Nanobody mutations at the NusB interface

The target is the transcription antitermination protein NusB from Gammaproteobacteria.

Target sequence: MKPAARRRARECAVQALYSWQLSKNDIADVELQFLSEQDVKDVDIAYFRELLSGVAVNAASLDALMAPFLSRQLEELGQVERAVLRIALFELSKRDDVPYKVAINEAIELAKTFGAEDSHKFVNGVLDKVAPTVRKRK

Starting nanobody, numbered sequentially along the chain: EVQLVESGGGLVQPGGSLTLSCAASGFTISSWNFAWYRQAPGKKRELVAYILIKGNTYYMKSVKGRFTISRDNAKNSVYLQMNSLRAEDTAVYYCAANTSFSSDFYWGQGTLVTVSS

This is the structural model for those sequences.
């Protein structure tokens, strides 16, 4: 799949995870509804599914990775930033095929697309601290 | 105190239109994300539409082209314009809100929309 199709999958994943975080529905139902309701012809669907299931299954452990480095309580983290950070940490911890800098840069771009004015600065600041603890740059 | 109050629900014939309103109090909506959810009897609550701070919108496929979510910061309100209503749109509609920098979720009490001949 082309890098653009993976970028689209991350964008779709932010939207679906945002919906999941708000609704308390099962992630499988959120995934099915999203794929049936949205035009996904330019999306790496296998990667989208992996992001959704991977984040949902590992949500508690992903949150635990970032919690020591947040300037606020985990419960005070905004829903867009939470989804973006969960995707990035899933990629850093579980996807060896995603280079370190790609995971971070894609997270910053997601925060620019979906977050508030300063969300990307916040996301970058958190990942600068957490990413070395999860993956060695070498 | 943060409150969301929905209004504008009611009985309407198929093909008709309604405008739902979500009036916010206790905060200024300009830094908040909003969504409309609906729940029909015996069904799970489903996302209908959302509008993020930067104006990104989402619509479920069955309402895309018929429903429009919008915000009016001057009136501190969010709207759902519903056109070409169908029987399947019958549900209680809920407004939901959160900020980019808070995990707090706020829900209205809901407004009933009934689409029936």
């Amino acid at each position: 799949m082309k890098p653009a199709a993976r970028r689209r999958a991350r964008e779709c994943a932010v939207q679906a995870l945002y919906s999941w975080q708000l609704s308390k529905n099962d992630i499988a139902d959120v995934e099915l509804q999203f794929l049936s309701e949205q035009d996904v012809k330019d999306v790496d669907i296998a990667y989208f599914r992996e992001l959704l299931s991977g984040v949902a299954v590992n949500a508690a452990s992903l949150d635990a990775l970032m919690a020591p480095f947040l300037s606020r309580q985990l419960e005070e983290l905004g829903q867009v930033e939470r989804a973006v950070l969960r995707i990035a940490l899933f990629e850093l911890s579980k996807r060896d095929d995603v280079p370190y800098k790609v995971a971070i840069n894609e997270a910053i771009e997601l925060a620019k697309t979906f977050g508030a004015e300063d969300s990307h600065k916040f996301v970058n600041g958190v990942l600068d601290k957490v990413a070395p603890t999860v993956r060695k740059r070498k | 105190e943060v409150q969301l109050v929905e209004s504008g629900g009611g009985l309407v014939q198929p093909g008709g239109s309604l405008t739902l309103s979500c009036a916010a109090s206790g905060f200024t909506i300009s830094s908040w994300n909003f969504a409309w959810y609906r729940q029909a009897p015996g069904k799970k609550r489903e996302l209908v539409a959302y509008i993020l701070i930067k104006g990104n919108t989402y619509y479920m496929k069955s309402v895309k082209g018929r429903f429009t979510i919008s915000r009016d910061n001057a009136k501190n309100s969010v709207y759902l314009q519903m056109n070409s209503l169908r029987a399947e749109d019958t549900a209680v509609y809920y407004c939901a809100a959160n900020t980019s920098f808070s995990s707090d979720f706020y829900w209205g009490q809901g407004t009933l929309v009934t689409v029936s001949s």

Every structure and binding outcome here is a computed prediction, with no experimental measurement behind it.

1. The first variant combines Asn33→Phe in CDR1 with Ser100→Asp and Ser103→Asp in CDR3. Asn33 rests against NusB Tyr18, while the serines make backbone hydrogen bonds with NusB Gly78 and Glu75, respectively. The combination is predicted to be deleterious, so the starting sequence remains the working design. No reliable pose emerges, although an aspartate beside the target's Glu75 could plausibly be repelled.

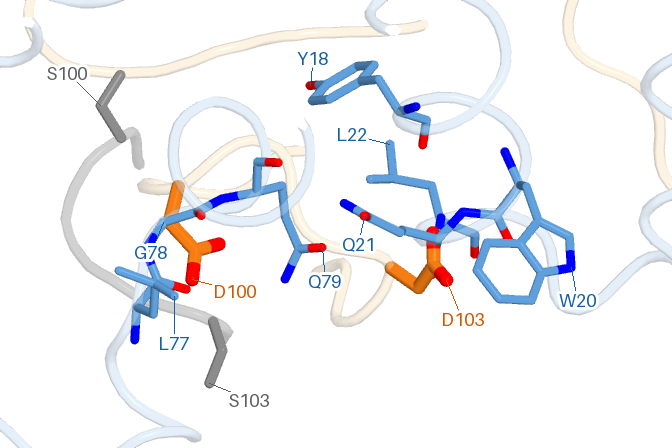
Ser103→Asp and Ser100→Asp laid onto the earlier pose near NusB Leu77, Gly78 and Gln79, with old side chains gray, new ones orange and target residues blue. These views use one predicted model apiece and draw its polar contacts as dashes; the description keeps to bonds found in a majority of the models.

2. Next come Tyr58→Asn and Ser100→Glu. Tyr58, in CDR2, lies against NusB Phe34 and Gln38, and Ser100 pairs with the target's Gly78 backbone. Together they are predicted to destabilize the complex and are dropped. The binder's placement is too uncertain to show which mutation matters.

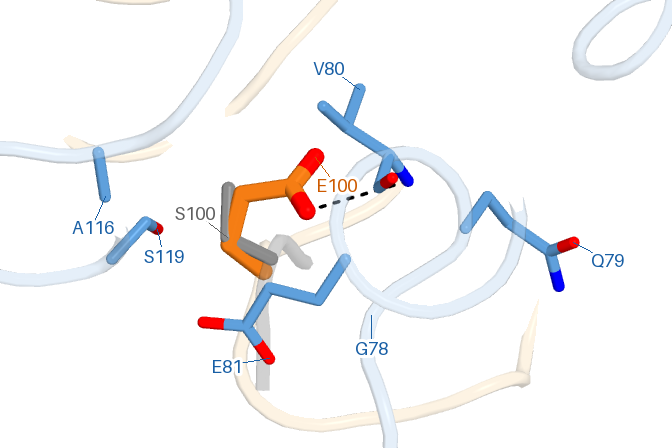
Ser100→Glu beside NusB Gly78, Glu81, Ala116 and Ser119.

3. Tyr59→Asn and Ser100→Leu alter residues that hydrogen-bond through their main chains, to NusB Gln38 and Gly78 respectively. The predicted effect is deleterious, and no dependable binding mode is found. Both replacements could in principle make the same backbone bonds, so those contacts do not explain the result.

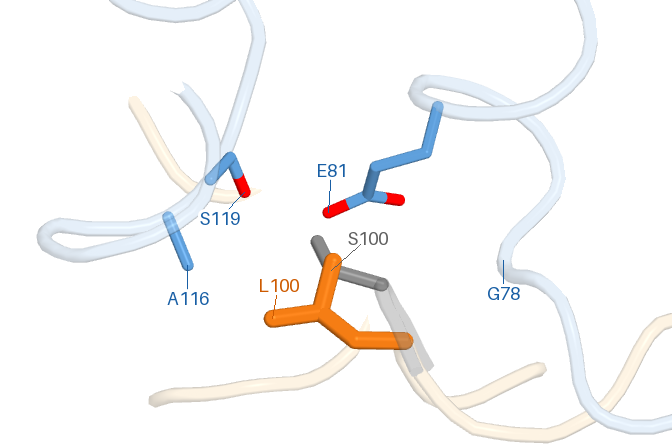
Ser100→Leu among NusB Gly78, Glu81, Ala116 and Ser119.

4. This variant carries Leu52→Asn and Ser102→Arg. Leu52, in CDR2, sits against NusB Tyr18 and Phe114, and Ser102 bonds backbone to backbone with NusB Glu76. The pair is predicted to destabilize the complex, leaving its geometry unresolved. Polar asparagine may be a poor substitute for leucine against aromatic rings, though the arginine could also contribute.

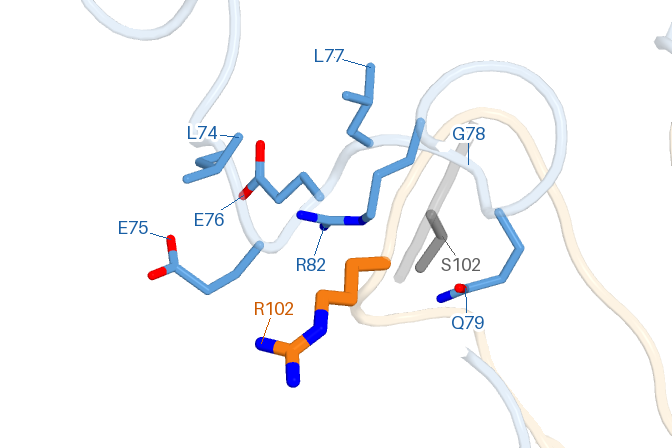
Ser102→Arg alongside NusB Leu74 through Gln79 and Arg82.

5. Lys54→Ile is paired with Ser103→Pro. Lys54 hydrogen-bonds to the backbone of NusB Lys112 and touches its Gly115 and Ala116, while Ser103 engages the target's Glu75 backbone. This variant is predicted to be deleterious. Without a trustworthy pose the reason is conjecture, but proline has neither a backbone NH nor a hydroxyl, and isoleucine lacks lysine's hydrogen-bonding tip.

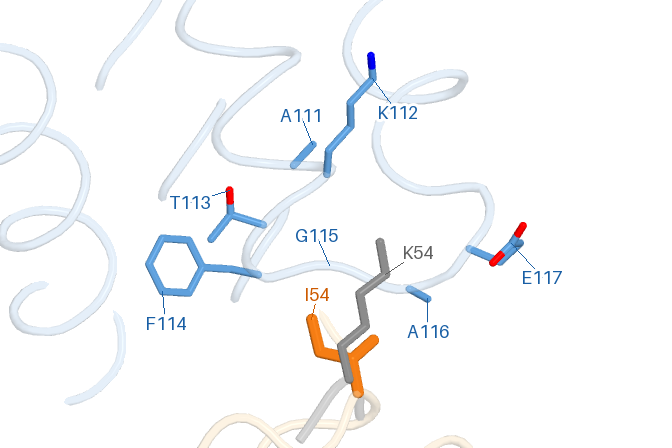
Lys54→Ile laid onto the earlier pose near NusB Lys112, Gly115 and Ala116.

6. Ala35→Gly and Ser102→Gly each remove a small side chain. Ala35 only grazes NusB Leu22, and Ser102 pairs with the backbone of NusB Glu76. Destabilization is predicted, with no settled orientation for the binder. Since little direct contact is at stake, added flexibility is a possible cause.

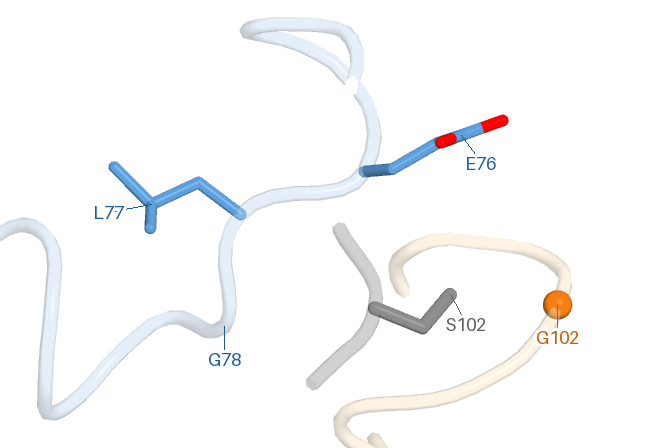
Ser102→Gly laid onto the earlier pose beside NusB Glu76, Leu77 and Gly78.

7. Asn33→Lys, Ala35→Ile and Phe105→Val all face the same target helix. Asn33 touches NusB Tyr18, Ala35 brushes its Leu22, and Phe105 covers its Gln21 and Leu22 as well as Gln79. The set is predicted to be deleterious, and its contacts cannot be read with confidence. Larger side chains at binder positions 33 and 35 may crowd the helix.

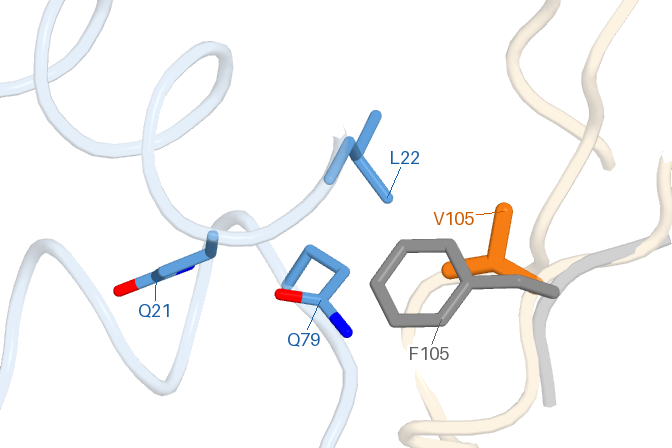
Phe105→Val near NusB Gln21, Leu22 and Gln79.

8. Here the mutations are Asn33→Met, Tyr58→Val and Ser100→Arg. On the target, Asn33 meets Tyr18, Tyr58 meets Phe34 and Gln38, and Ser100 bonds to Gly78. These changes are predicted to destabilize the complex. No convincing pose results; perhaps the long methionine and arginine are hard to accommodate, but neither is tested alone.

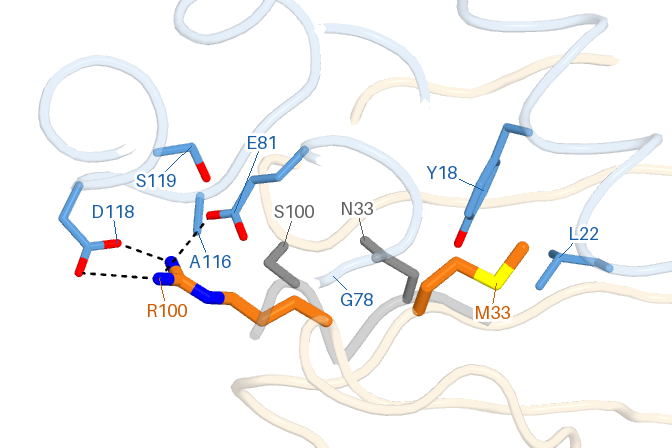
Ser100→Arg and Asn33→Met with NusB Tyr18, Leu22, Gly78 and Glu81.

9. Asn98→Ala, Ser100→Pro and Phe101→Tyr all fall in CDR3. Asn98 hydrogen-bonds to NusB Tyr18 and touches its Gln79, Ser100 pairs with its Gly78, and Phe101 leans on its Arg72. The prediction is deleterious, so the working design is still the starting sequence. The pose is uncertain, but alanine cannot make a side-chain hydrogen bond, and proline may distort the loop.

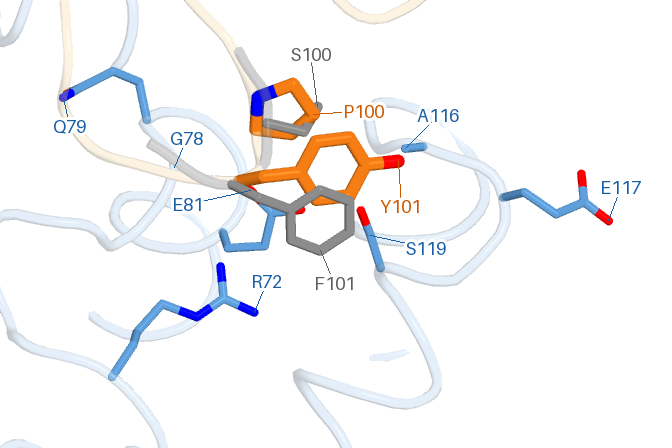
Ser100→Pro and Phe101→Tyr laid onto the earlier pose near NusB Arg72, Gly78 and Glu81.

10. Asn98→Asp comes with Ser102→Tyr. Asn98 contacts NusB Tyr18 and Gln79, while Ser102 has its backbone bond to NusB Glu76. This pair is predicted to be beneficial, and both mutations enter the working design. Asp98 keeps the hydrogen bond to the target's Tyr18 and adds one to its Gln79 backbone. Tyr102 nestles among NusB Leu70, Arg72, Glu76, Leu77 and Phe122 and hydrogen-bonds to Ser71 there. Elsewhere, binder Ser100 gains bonds to NusB Glu81 and Ala116, while framework Lys44 and Arg45 lose their links to NusB Asp29 and Asn25. The gain could reflect the aromatic packing, the aspartate's bonding or both.

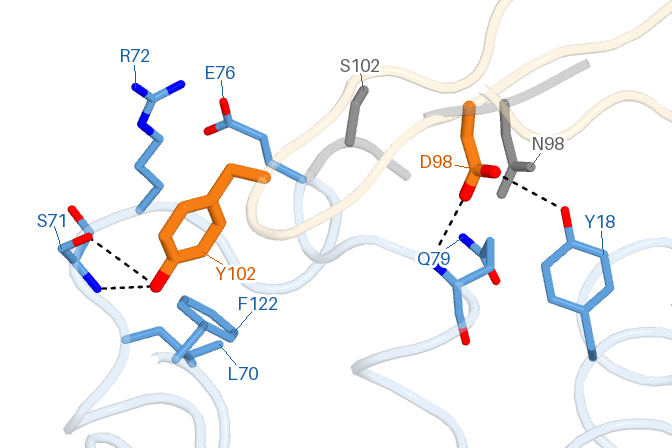
Ser102→Tyr and Asn98→Asp with NusB Tyr18, Leu70, Ser71, Arg72, Gln79 and Phe122.

11. The next variant makes Tyr58→Leu, Tyr102→Thr and Ser103→His. In the working design, Tyr58 now hydrogen-bonds to NusB Gln33, Tyr102 occupies the target patch around Leu70 and Phe122, and Ser103 pairs with the NusB Glu76 backbone. The trio is predicted to destabilize the complex and is discarded. Leu58 contacts NusB Gln15, Phe34 and Gln38, Thr102 scarcely reaches the target, and His103 rests on NusB Glu75 without the backbone pairing. Losing that pairing and the tyrosine contacts together may cost more than the new packing repays.

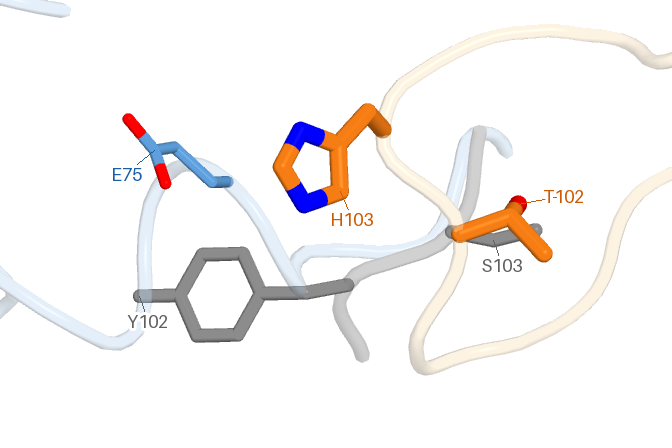
Tyr102→Thr and Ser103→His near NusB Glu75, with the old binder laid onto the new pose.

12. Tyr58→Asn and Ser100→Glu return, this time alongside the binder's Asp98 and Tyr102. Tyr58 bonds to NusB Gln33, and Ser100 to NusB Glu81, Ser119 and the Ala116 backbone. The result is predicted to be strongly deleterious, with no credible pose. Putting a carboxylate where serine bonds to an acidic residue may be costly in this particular version of CDR3.

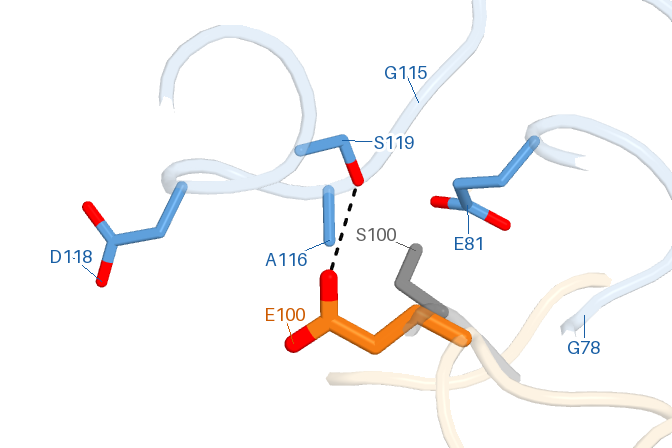
Ser100→Glu near NusB Glu81, Ala116, Asp118 and Ser119.

13. Tyr58→Asn is now combined with the reversion Tyr102→Ser, removing one ring from NusB Gln33 and another from the target's Leu70 and Phe122 patch. This is predicted to stabilize the complex greatly, and the working design becomes the starting sequence with Asn58 and Asp98. Asn58 hydrogen-bonds to NusB Glu37, while Ser102 merely skims the target loop from Glu75 to Gly78. Binder Leu47 moves from NusB Ser19 to Leu22 and Ser23, binder Asn56 reaches NusB Gln15, and binder Lys61 releases NusB Glu37. The shorter amide may let the nanobody seat more comfortably, though neither mutation is isolated. Evidently the extensive Tyr102 packing is dispensable here.

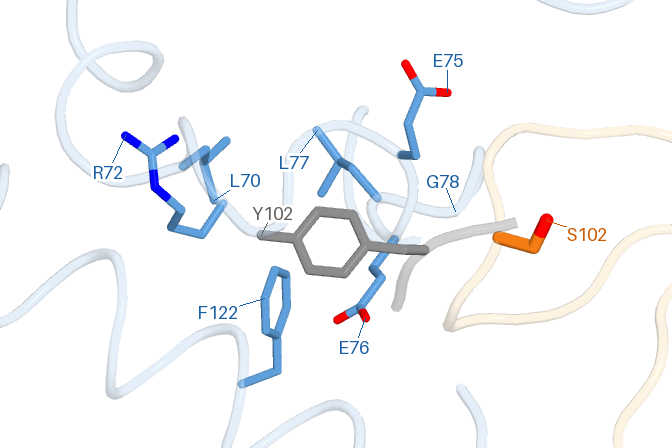
Tyr102→Ser with NusB Leu70, Arg72, Glu75 through Gly78, and Phe122.

14. Asp98→Ser and Ser103→Gly trim CDR3 side chains. Asp98 hydrogen-bonds to NusB Tyr18, and Ser103 lies against NusB Glu75, pairing with its backbone. A large destabilization is predicted, and neither is kept. Both new residues make only glancing contact, and the hydrogen bonds from binder Asn58 to NusB Glu37 and from binder Ser100 to NusB Glu81 and Ser119 also vanish. This suggests that one or both positions help align the wider interface.

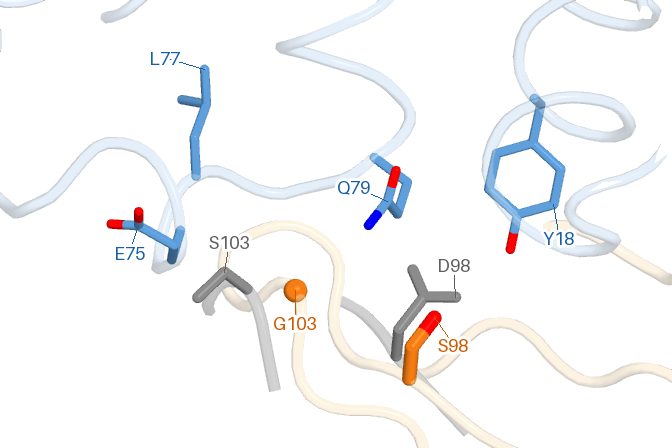
Ser103→Gly and Asp98→Ser with NusB Tyr18, Glu75, Leu77 and Gln79.

15. Asn33→Val and Ile53→Tyr change CDR1 and CDR2. Asn33 touches NusB Tyr18, and Ile53 lies over NusB Gly115 and Ala116. The variant is predicted to be strongly deleterious and is set aside. It cannot be placed reliably; tyrosine may be too bulky against that target loop, or branched valine may fit poorly beside the target's Tyr18.

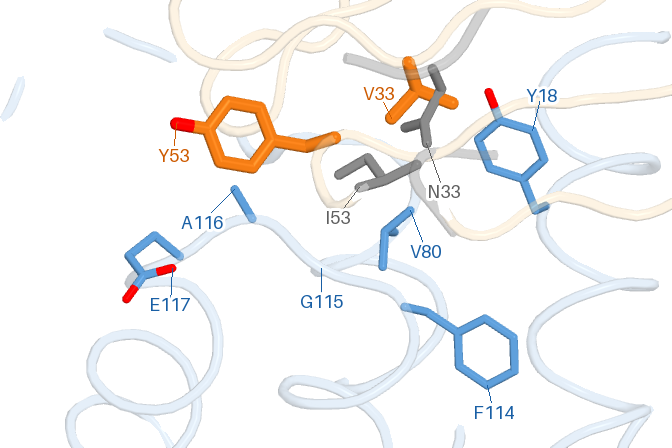
Ile53→Tyr and Asn33→Val near NusB Tyr18, Phe114, Gly115 and Ala116.

16. This variant introduces Thr99→Asn, Ser100→Glu and Asp104→Ser. Thr99 lightly contacts NusB Gly78, Ser100 bonds to NusB Gly78, Glu81, Ala116 and Ser119, and Asp104 has no persistent partner on the target. The complex is predicted to be much less stable, so the working design stands. Asn99 remains marginal and Ser104 unengaged. Glu100 bonds through its backbone to NusB Arg72 and Gly78 but gives up serine's other hydrogen bonds. The pose shifts, and despite some new contacts, framework Tyr37 and Leu47 lose their hold around NusB Leu22, which may account for the penalty.

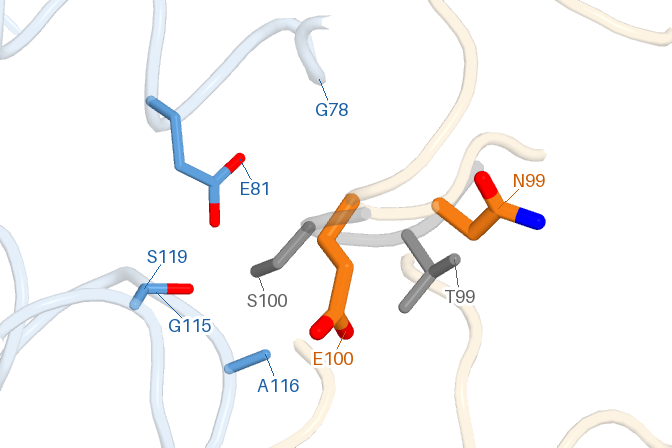
Ser100→Glu and Thr99→Asn beside NusB Gly78, Glu81, Ala116 and Ser119.

17. Ser100→Glu and Asp104→Ser are tried with Phe105→Leu. Ser100 has the hydrogen bonds just described, Asp104 makes no lasting target contact, and Phe105 rests on NusB Leu22. The combination is predicted to be beneficial and becomes the working design. Glu100 makes backbone bonds to NusB Arg72 and Gly78 and lies against its Ala116. Ser104 brushes NusB Glu75, and Leu105 has no consistent target contact. Meanwhile binder Phe101 moves from NusB Asp118 to Arg72, and binder Ser103 gains bonds to the backbone of NusB Leu74 and Leu77. A better-seated CDR3 is the likely reason. The contrast with variant 16 could come from keeping Thr99, introducing Leu105 or both.

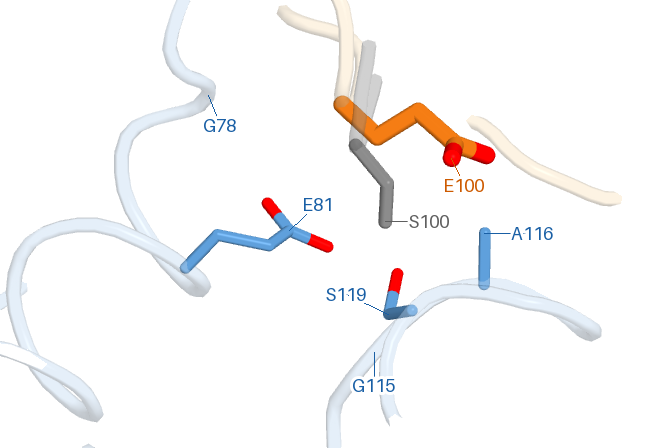
Ser100→Glu with NusB Gly78, Glu81, Gly115, Ala116 and Ser119.

The best design overall is variant 17, predicted to form a far more stable complex than the starting nanobody. It carries Tyr58→Asn, Asn98→Asp, Ser100→Glu, Asp104→Ser and Phe105→Leu.

Final sequence: EVQLVESGGGLVQPGGSLTLSCAASGFTISSWNFAWYRQAPGKKRELVAYILIKGNTNYMKSVKGRFTISRDNAKNSVYLQMNSLRAEDTAVYYCAADTEFSSSLYWGQGTLVTVSS

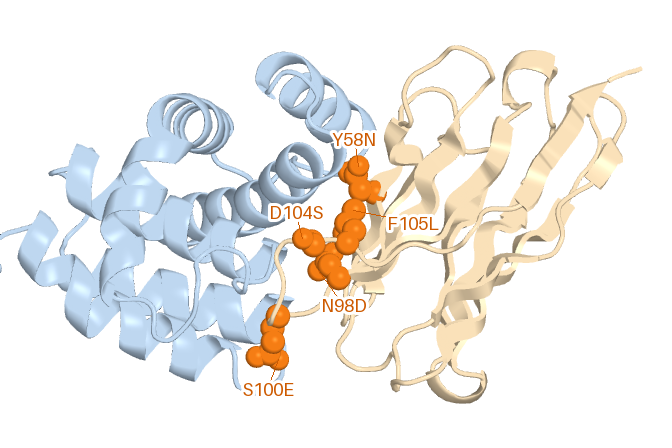
The whole final complex, with NusB pale blue, the nanobody pale orange and the side chains that differ from the start as orange spheres.

For this target, the predictions favor a binder that surrounds NusB Tyr18. Binder Asn33, Tyr50 and Leu52 supply the packing, with hydrophobic Leu52 also reaching NusB Phe114, and Asp98 supplies a short hydrogen-bonding side chain. Framework Tyr37 and Leu47 hold the target's nearby Leu22. At binder position 58, the favored design has a small amide bonding to NusB Gln33 and Glu37, with binder Lys64 forming a salt bridge to the latter.

They also favor a CDR3 that follows the NusB backbone from Arg72 to Gln79. Small, polar Ser103 is central, bonding to the target's main chain at Leu74, Glu75 and Leu77 and also to its Gln79 and Arg82, while aromatic Phe101 lies against its Arg72. Serine suffices at binder position 102. Glutamate at position 100 is favored only in the company of Thr99, Ser104 and Leu105, so these are best carried together.

The predictions argue against replacing binder Asn33 or Ser103, shrinking position 98 to alanine or serine, putting proline or glycine into the contacting stretch of CDR3, and disturbing Leu52, Ile53 or Lys54. Each of those changes appears only alongside others, so these cautions are inferences from combinations.